Edits to a minibinder against L-2-amino-thiazoline-4-carboxylic acid hydrolase

The binder covered a helical surface of L-2-amino-thiazoline-4-carboxylic acid hydrolase from Actinomycetota, where nonpolar side chains lay among acidic and basic ones. The starting design, 73 residues long, met this surface with its third and fourth helices. Binding was never measured; all structures and outcomes here were computed.

Target sequence: MDEIAALEQSRAETRSAFENRALMYAYIYDELEAELGAERATAIMKRAVFRRGLEIGEKYRSAADAGDLAEVGRMFVEGSPVGGALFEPGIESFEQGSGSIVLRMTGCPLKDAWRAAGYSAEQIDHLCDIAAAVDHGTFEGAGLDLRFLDRQACVGSDACLLELRLRER

Starting design: GDDDDDFFDFDEDDLDRFFPPFFFFFFDDDFKFFFEVFSVLSDGGGDDDDDTEKFLRIFLKVMKKFQKKFKKK

Backbone model:
């Protein structure tokens, strides 16, 4: 019981940390937008979020350098917080030797927090676009090419789909 | 400067009232991100004093929004 209660508390704290990050992104963006306008605020936020992604991407570099996209996919899924409960990660498609993999997320604690805070669908789409810079930093920093095939905050979309491709080395 | 008392308007009591303590929410990652935003802002070639004032103004407004969020019951 004490171990189960401690795990549940730790999981709740993790969810709270993502909620706080979401609000921090939204509040910083709102104040930057008020000072500098939407175009500059967006560019500044994306660059800062991208730089955070570069740090995260360091853990993927060894697998990416080896051309091991199966391992990249495994790390993405198994490294997801709260056992995958927050982001609901998966592998949409992968064929050994193809040079590409498509990662999938069907949950987003940031999107959920923005919605609970009362942001409009258009604001959430924009904040999600800003937050997606973390994925560009992560995988491009690891030496892979990233293209979003879909983002779940876009109107009419059900999932984020991230296509990763090996670069010519 | 005659306008810089906003930097010292940041009230430690506002931070202490959060549950759990507000400082834990703004550990390394949160402050690091604030400083990364400042770094990107100042790379835009602006006046360092003007960029510092913008950063402090933004920081304090964001902290006050968090205080209001966590004071609501």
């Amino acid at each position: 019981m004490d171990e189960i209660a401690a795990l549940e508390q730790s999981r709740a704290e993790t969810r709270s940390a993502f909620e706080n990050r979401a609000l921090m992104y939204a509040y910083i963006y709102d104040e930057l937008e008020a000072e500098l306008g939407a175009e500059r605020a967006t560019a500044i936020m994306k660059r800062a979020v991208f730089r955070r992604g570069l740090e995260i991407g360091e853990k993927y570099r060894s697998a990416a350098d080896a051309g091991d996209l199966a391992e990249v996919g495994r790390m993405f899924v198994e490294g997801s917080p709260v056992g995958g409960a927050l982001f609901e990660p998966g592998i949409e498609s992968f064929e050994q030797g193809s040079g590409s993999i498509v990662l999938r997320m069907t949950g987003c604690p940031l999107k959920d927090a923005w919605r609970a805070a009362g942001y409009s669908a258009e604001q959430i789409d924009h904040l999600c676009d800003i937050a997606a810079a973390v994925d560009h930093g992560t995988f491009e920093g690891a030496g892979l090419d990233l293209r979003f095939l879909d983002r779940q905050a876009c109107v009419g979309s059900d999932a984020c789909l991230l296509e990763l491709r090996l670069r010519e080395r | 400067g005659d306008d810089d008392d906003d930097f010292f308007d940041f009230d430690e009591d506002d931070l202490d009232r959060f549950f759990p303590p507000f400082f834990f929410f703004f550990f390394d990652d949160d402050f690091k991100f604030f400083f990364e935003v400042f770094s990107v802002l100042s790379d835009g070639g602006g006046d360092d004093d003007d960029d510092t004032e913008k950063f402090l103004r933004i920081f304090l407004k964001v902290m006050k929004k968090f205080q209001k969020k966590f004071k609501k019951k």

All edits were to the binder. Each variant was built on, and compared with, the working design, the best obtained up to that point.

1. Phenylalanine 34 to methionine, glutamate 36 to phenylalanine and valine 37 to arginine produced weaker predicted binding. The model could not place this variant reliably. Binder Phe34 had rested on target Met24 and Ile28, binder Glu36 on target Ala48 and Arg51, and binder Val37 on target Ile28 and Leu32. A charged arginine plausibly suited that last, nonpolar site poorly, although the edits were not separated.

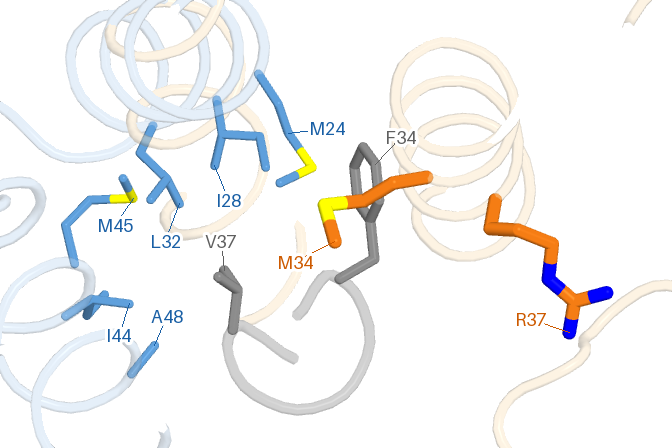
Valine 37 to arginine and phenylalanine 34 to methionine, overlaid on the earlier pose near target Met24, Ile28 and Leu32, with old side chains gray, new ones orange and target residues blue. These views use one predicted model apiece and draw its polar contacts as dashes; the discussion ignores those that don't recur across predictions.

2. The binder was altered by glutamate 36 to isoleucine, lysine 54 to methionine, lysine 65 to tyrosine and phenylalanine 70 to threonine, and its predicted grip loosened. No dependable pose emerged. Binder Lys54 and Phe70 had only grazed the target. Likelier costs were losing the acid beside target Arg51 and the salt bridge from binder Lys65 to target Glu31.

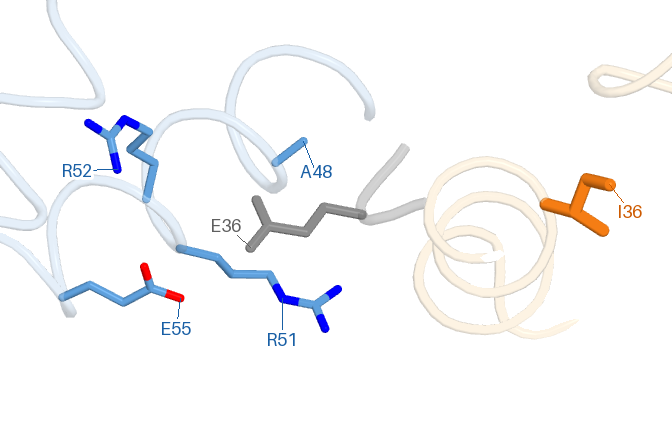
Glutamate 36 to isoleucine, overlaid on the earlier pose near target Ala48, Arg51 and Glu55.

3. The variant with glutamate 36 to aspartate and valine 40 to isoleucine was predicted to outperform the working design. Binder Glu36 had lain near the like charge of target Glu55; the shorter aspartate avoided it and formed a salt bridge with target Arg51. Binder Ile40 kept valine's contacts with target Ile44, Arg47, Ala48 and Arg51, perhaps filling the space better. Binder Asp29 also gained a salt bridge to target Arg21. Both edits were carried forward.

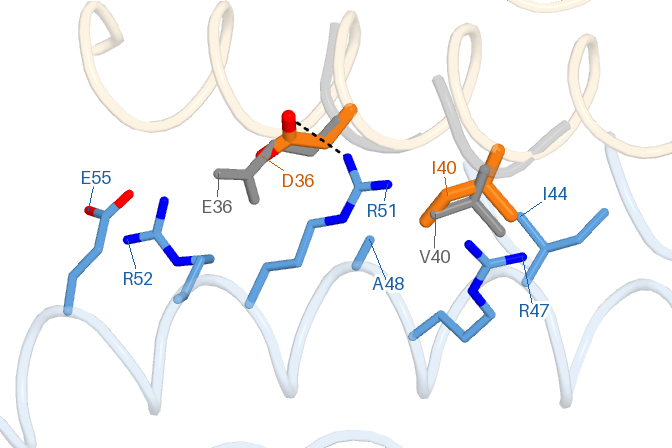
Valine 40 to isoleucine and glutamate 36 to aspartate, with target Ile44, Arg47, Arg51 and Glu55.

4. Aspartate 30 to isoleucine, phenylalanine 33 to glutamine, phenylalanine 34 to alanine and lysine 65 to leucine gave much weaker predicted binding. The binder's position became uncertain. Its Phe33 had lain against target Tyr25, Ile28, Met45, Ala48, Val49 and Arg52, a mostly nonpolar patch that glutamine would probably fill poorly. The edits also trimmed a side chain covering target Met24 and removed the charges paired with target Arg21 and Glu31.

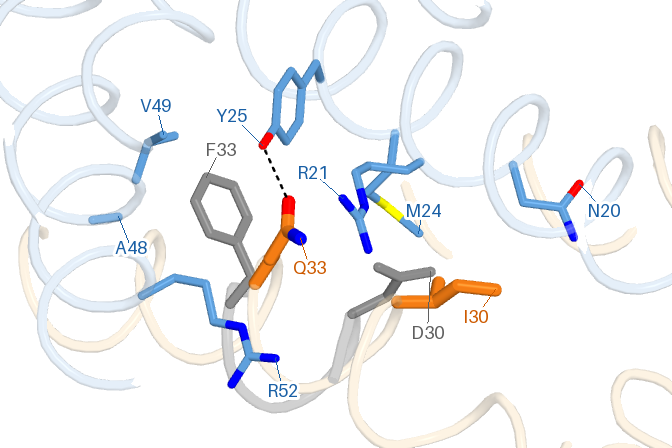
Phenylalanine 33 to glutamine and aspartate 30 to isoleucine, with target Arg21, Met24, Tyr25 and Val49.

5. With phenylalanine 10 to methionine, lysine 32 to proline and lysine 61 to asparagine, the modelled grip loosened sharply. No trustworthy complex was obtained. Binder Phe10, in a loop, had made no lasting contact, and binder Lys61 had leaned on target Glu31. Proline at binder position 32 removed the charge paired with target Glu55 and may have distorted the third helix, since it cannot donate a backbone hydrogen bond.

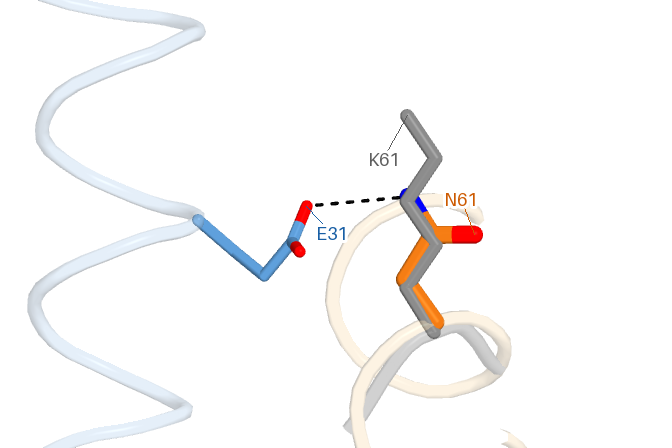
Lysine 61 to asparagine, with target Glu31.

6. The variant combining phenylalanine 23 to glycine, lysine 32 to tryptophan, lysine 54 to tyrosine and lysine 69 to tyrosine fell far below the working design in predicted binding. Its placement was unresolved. The three binder lysines had met target Glu55, Leu36 and Leu23, respectively, and the salt bridge to Glu55 was again forfeited. Binder Phe23 had no stable target contact, but glycine could have destabilized the second helix.

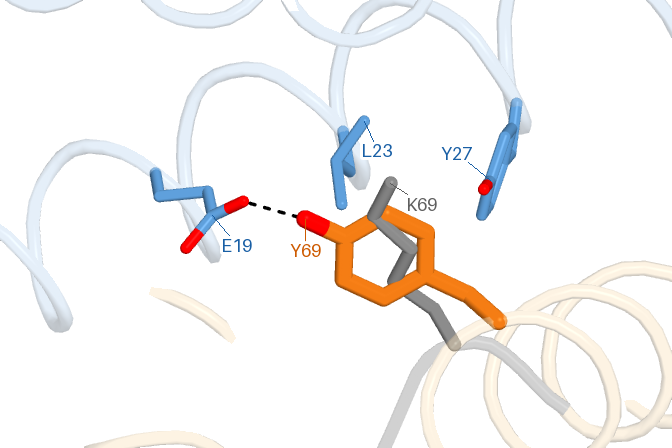
Lysine 69 to tyrosine, with target Glu19, Leu23 and Tyr27.

7. Serine 39 to histidine, arginine 57 to tyrosine and isoleucine 58 to valine resulted in much weaker computed binding. The model settled on no clear arrangement. Binder Ser39 had merely brushed target Arg51. Tyrosine could not reproduce the salt bridge from binder Arg57 to target Glu35, and valine offered less surface than binder Ile58 had presented to target Glu31, Leu32 and Glu35. Either loss may have contributed.

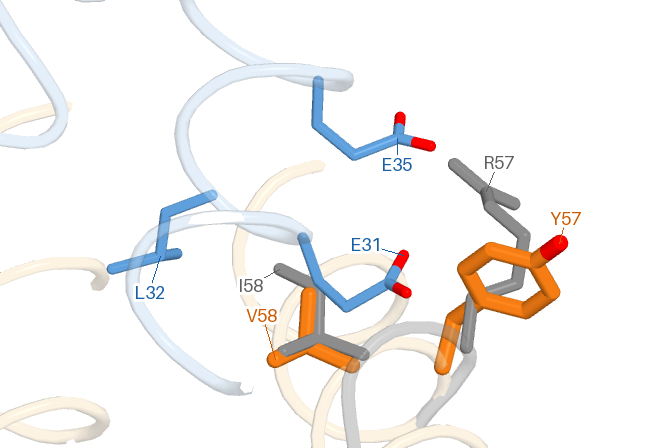
Isoleucine 58 to valine and arginine 57 to tyrosine, with target Glu31, Leu32 and Glu35.

8. The binder received aspartate 29 to asparagine, isoleucine 58 to glutamate and valine 62 to alanine, and its expected hold slackened greatly. No reliable pose was found. Glutamate at binder position 58 would face target Glu31 and Glu35, inviting repulsion, while alanine would cover less of target Tyr27 and Ile28 than valine had. Asparagine removed the charge paired with target Arg21, at an unknown cost.

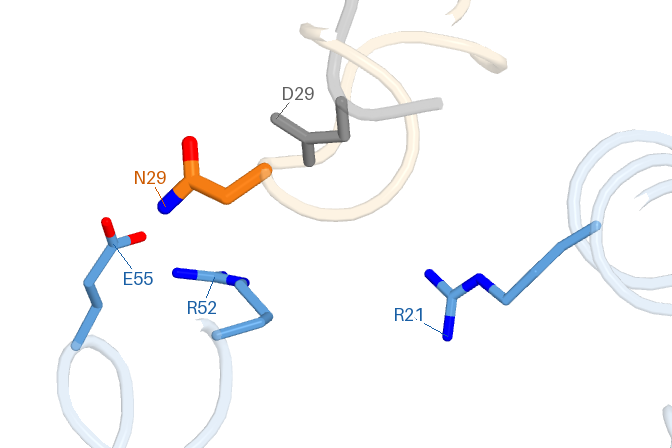
Aspartate 29 to asparagine, with target Arg21, Arg52 and Glu55.

9. The variant bearing arginine 57 to lysine, isoleucine 58 to phenylalanine and phenylalanine 66 to tryptophan performed far worse than the working design in the prediction. It could not be positioned with confidence. Lysine preserved the charge facing target Glu35, so bulk was the likelier problem: larger side chains replaced binder Ile58, against target Leu32, and binder Phe66, against target Asn20 and Tyr27.

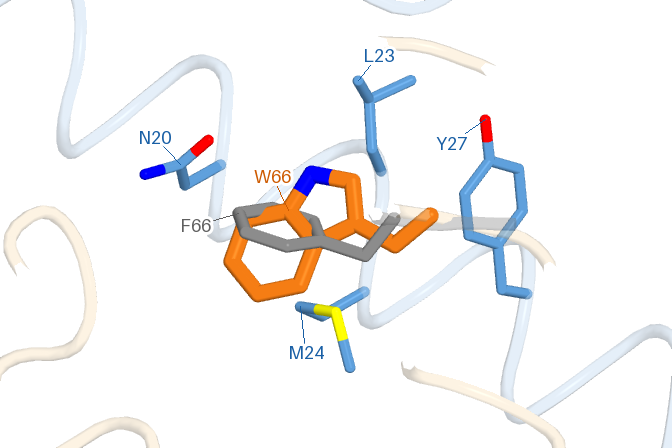
Phenylalanine 66 to tryptophan, with target Asn20, Leu23, Met24 and Tyr27.

10. Phenylalanine 27 to histidine, aspartate 29 to glutamate, phenylalanine 34 to methionine and phenylalanine 59 to methionine produced tighter predicted binding. Binder Glu29 kept the salt bridge to target Arg21 and reached target Arg52, which binder Phe33 released. Binder Met34 stayed on target Met24 but, like binder Val37, drew back from target Ile28; binder Met59 now touched that residue, where phenylalanine had made no steady contact. Binder Val37 also eased off target Leu32, and binder His27 just reached target Ala17. Binder Phe25 gained a backbone hydrogen bond to target Asn20, against which binder Phe26 now rested. The flexible methionines may have let the helices settle differently. All four edits were retained.

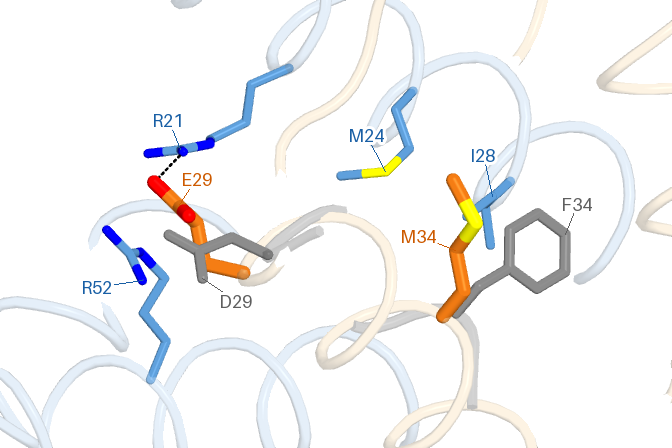
Aspartate 29 to glutamate and phenylalanine 34 to methionine, with target Arg21, Met24, Ile28 and Arg52.

11. After serine 39 to proline and isoleucine 40 to methionine, the predicted grip was much looser. No well-defined pose remained. Binder Ser39 had scarcely met target Arg51, but proline may have bent the third helix. Methionine also replaced the branched side chain seated among target Ile44, Arg47, Ala48 and Arg51.

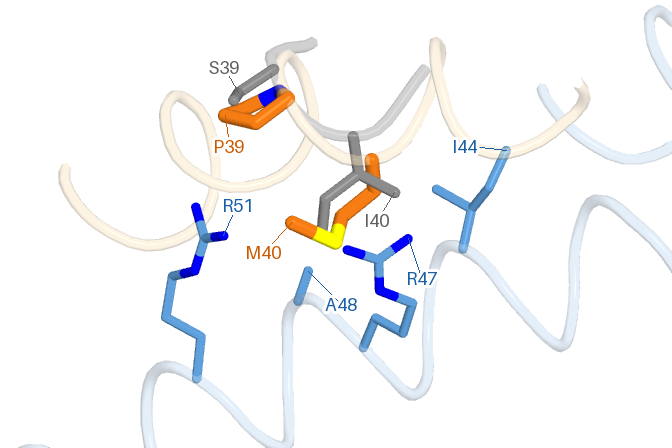
Isoleucine 40 to methionine and serine 39 to proline, with target Ile44, Arg47, Ala48 and Arg51.

12. The variant with glutamate 29 to arginine and lysine 54 to serine was predicted to bind less well than the working design. Binder Arg29 still touched target Arg52, but brought like charges together and lost the salt bridge to target Arg21. Binder position 54 went from skimming target Glu35 and Leu36 to skimming Glu35 alone, so repulsion seemed the likelier cause.

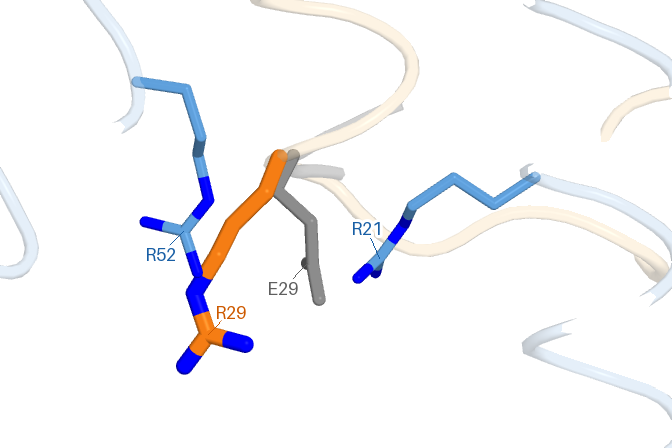
Glutamate 29 to arginine, with target Arg21 and Arg52.

13. Glutamate 29 to alanine, lysine 69 to tyrosine and phenylalanine 70 to tyrosine yielded tighter modelled binding. Binder Tyr69 kept lysine's contact with target Leu23, reached target Ala117 and hydrogen-bonded to target Glu19. Binder Tyr70 hydrogen-bonded to target Asn20, which phenylalanine had only grazed. Binder Ala29 still touched target Arg52, and the lost salt bridge to target Arg21 was evidently dispensable here. All three edits were kept. Tyr69 had also appeared in variant 6, whose decline therefore probably arose from its other edits.

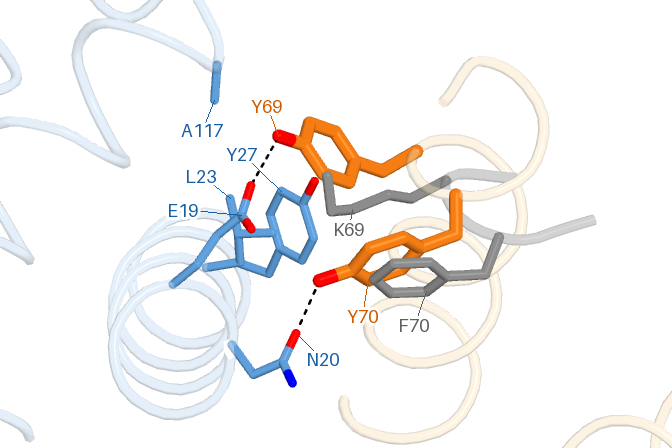
Lysine 69 to tyrosine and phenylalanine 70 to tyrosine, with target Glu19, Asn20, Leu23 and Ala117.

14. The binder was changed by valine 37 to leucine and tyrosine 69 to phenylalanine, and its computed grip weakened. Lacking the hydroxyl, binder Phe69 lost the hydrogen bond to target Glu19; it also left target Ala117, keeping only Leu23. Binder Leu37 pressed on target Ile28, which valine had touched lightly, but binder Phe33 lost that contact and binder Asp36 left target Ala48. Crowding and the missing hydroxyl could both have contributed.

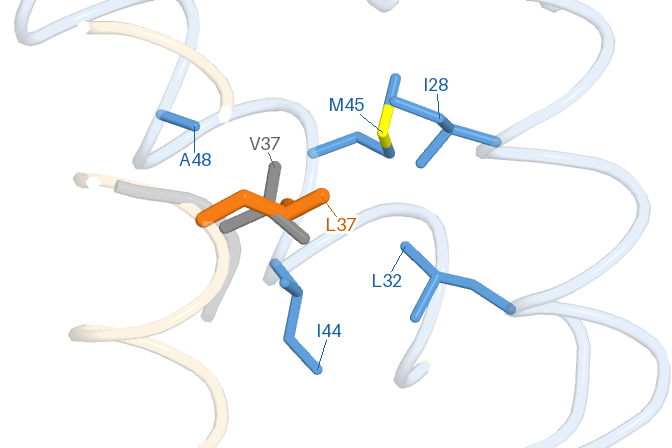
Valine 37 to leucine, with target Ile28, Leu32, Ile44 and Ala48.

15. The variant with alanine 29 to aspartate, lysine 61 to asparagine, lysine 65 to arginine and phenylalanine 66 to methionine was predicted to perform about on par with the working design. Binder Asp29 formed a salt bridge with target Arg52 but approached the like charge of target Glu55. Binder Asn61 added a hydrogen bond to target Glu31. Binder Arg65 stayed on target Tyr27, switched its salt bridge from target Glu31 to target Asp30, and hydrogen-bonded to target Tyr119. Binder Met66 lost target Met24 and binder Ile58 lost target Glu35, while binder Tyr70 gained target Glu19 and Leu23. Gains and losses apparently cancelled, and the edits were not kept.

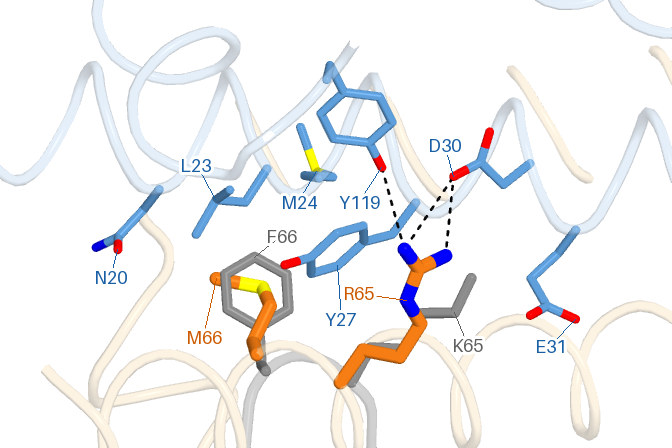
Phenylalanine 66 to methionine and lysine 65 to arginine, with target Met24, Tyr27, Asp30, Glu31 and Tyr119.

The best design was variant 13, which incorporated variants 3 and 10. It was predicted to bind far better than the starting design, with a confidently modelled interface.

Final design: GDDDDDFFDFDEDDLDRFFPPFFFFFHDADFKFMFDVFSILSDGGGDDDDDTEKFLRIMLKVMKKFQKYYKKK

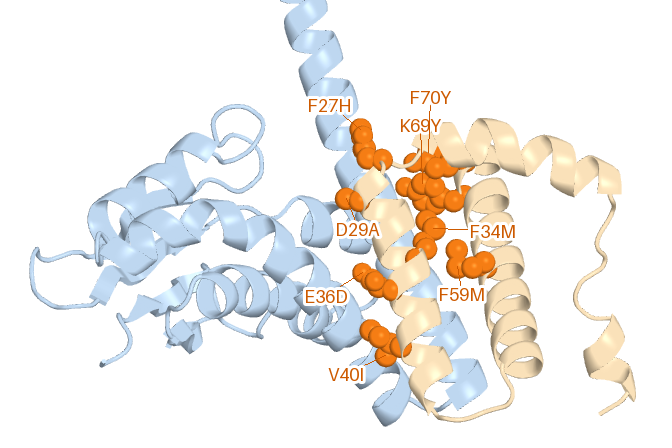
The final complex, with the target pale blue, the binder pale orange and side chains differing from the start as orange spheres.

Because edits came in groups, individual preferences remained inferences. The predictions favored a nonpolar center: binder Phe33 against target Met24, Tyr25, Ile28, Met45, Ala48 and Val49; branched binder Ile40, Ile58 and Val62 against target Ile44, Leu32 and Tyr27, respectively; binder Met34 and Met59 over target Met24 and Ile28; and phenylalanine or methionine at binder position 66, beside target Leu23 and Tyr27.

Around this center, they favored complementary charges, with binder Asp30, Asp36 and Asp43 facing target Arg21, Arg51 and Arg47, and binder Lys32, Arg57 and Lys65 facing target Glu55, Glu35 and Glu31. Tyrosines at binder positions 69 and 70 supplied hydrogen bonds to target Glu19 and Asn20. The predictions disfavored variants with proline in the binder's third helix, positive charge at its position 29, larger side chains at 37, or replacements for its Phe33 or Ile58.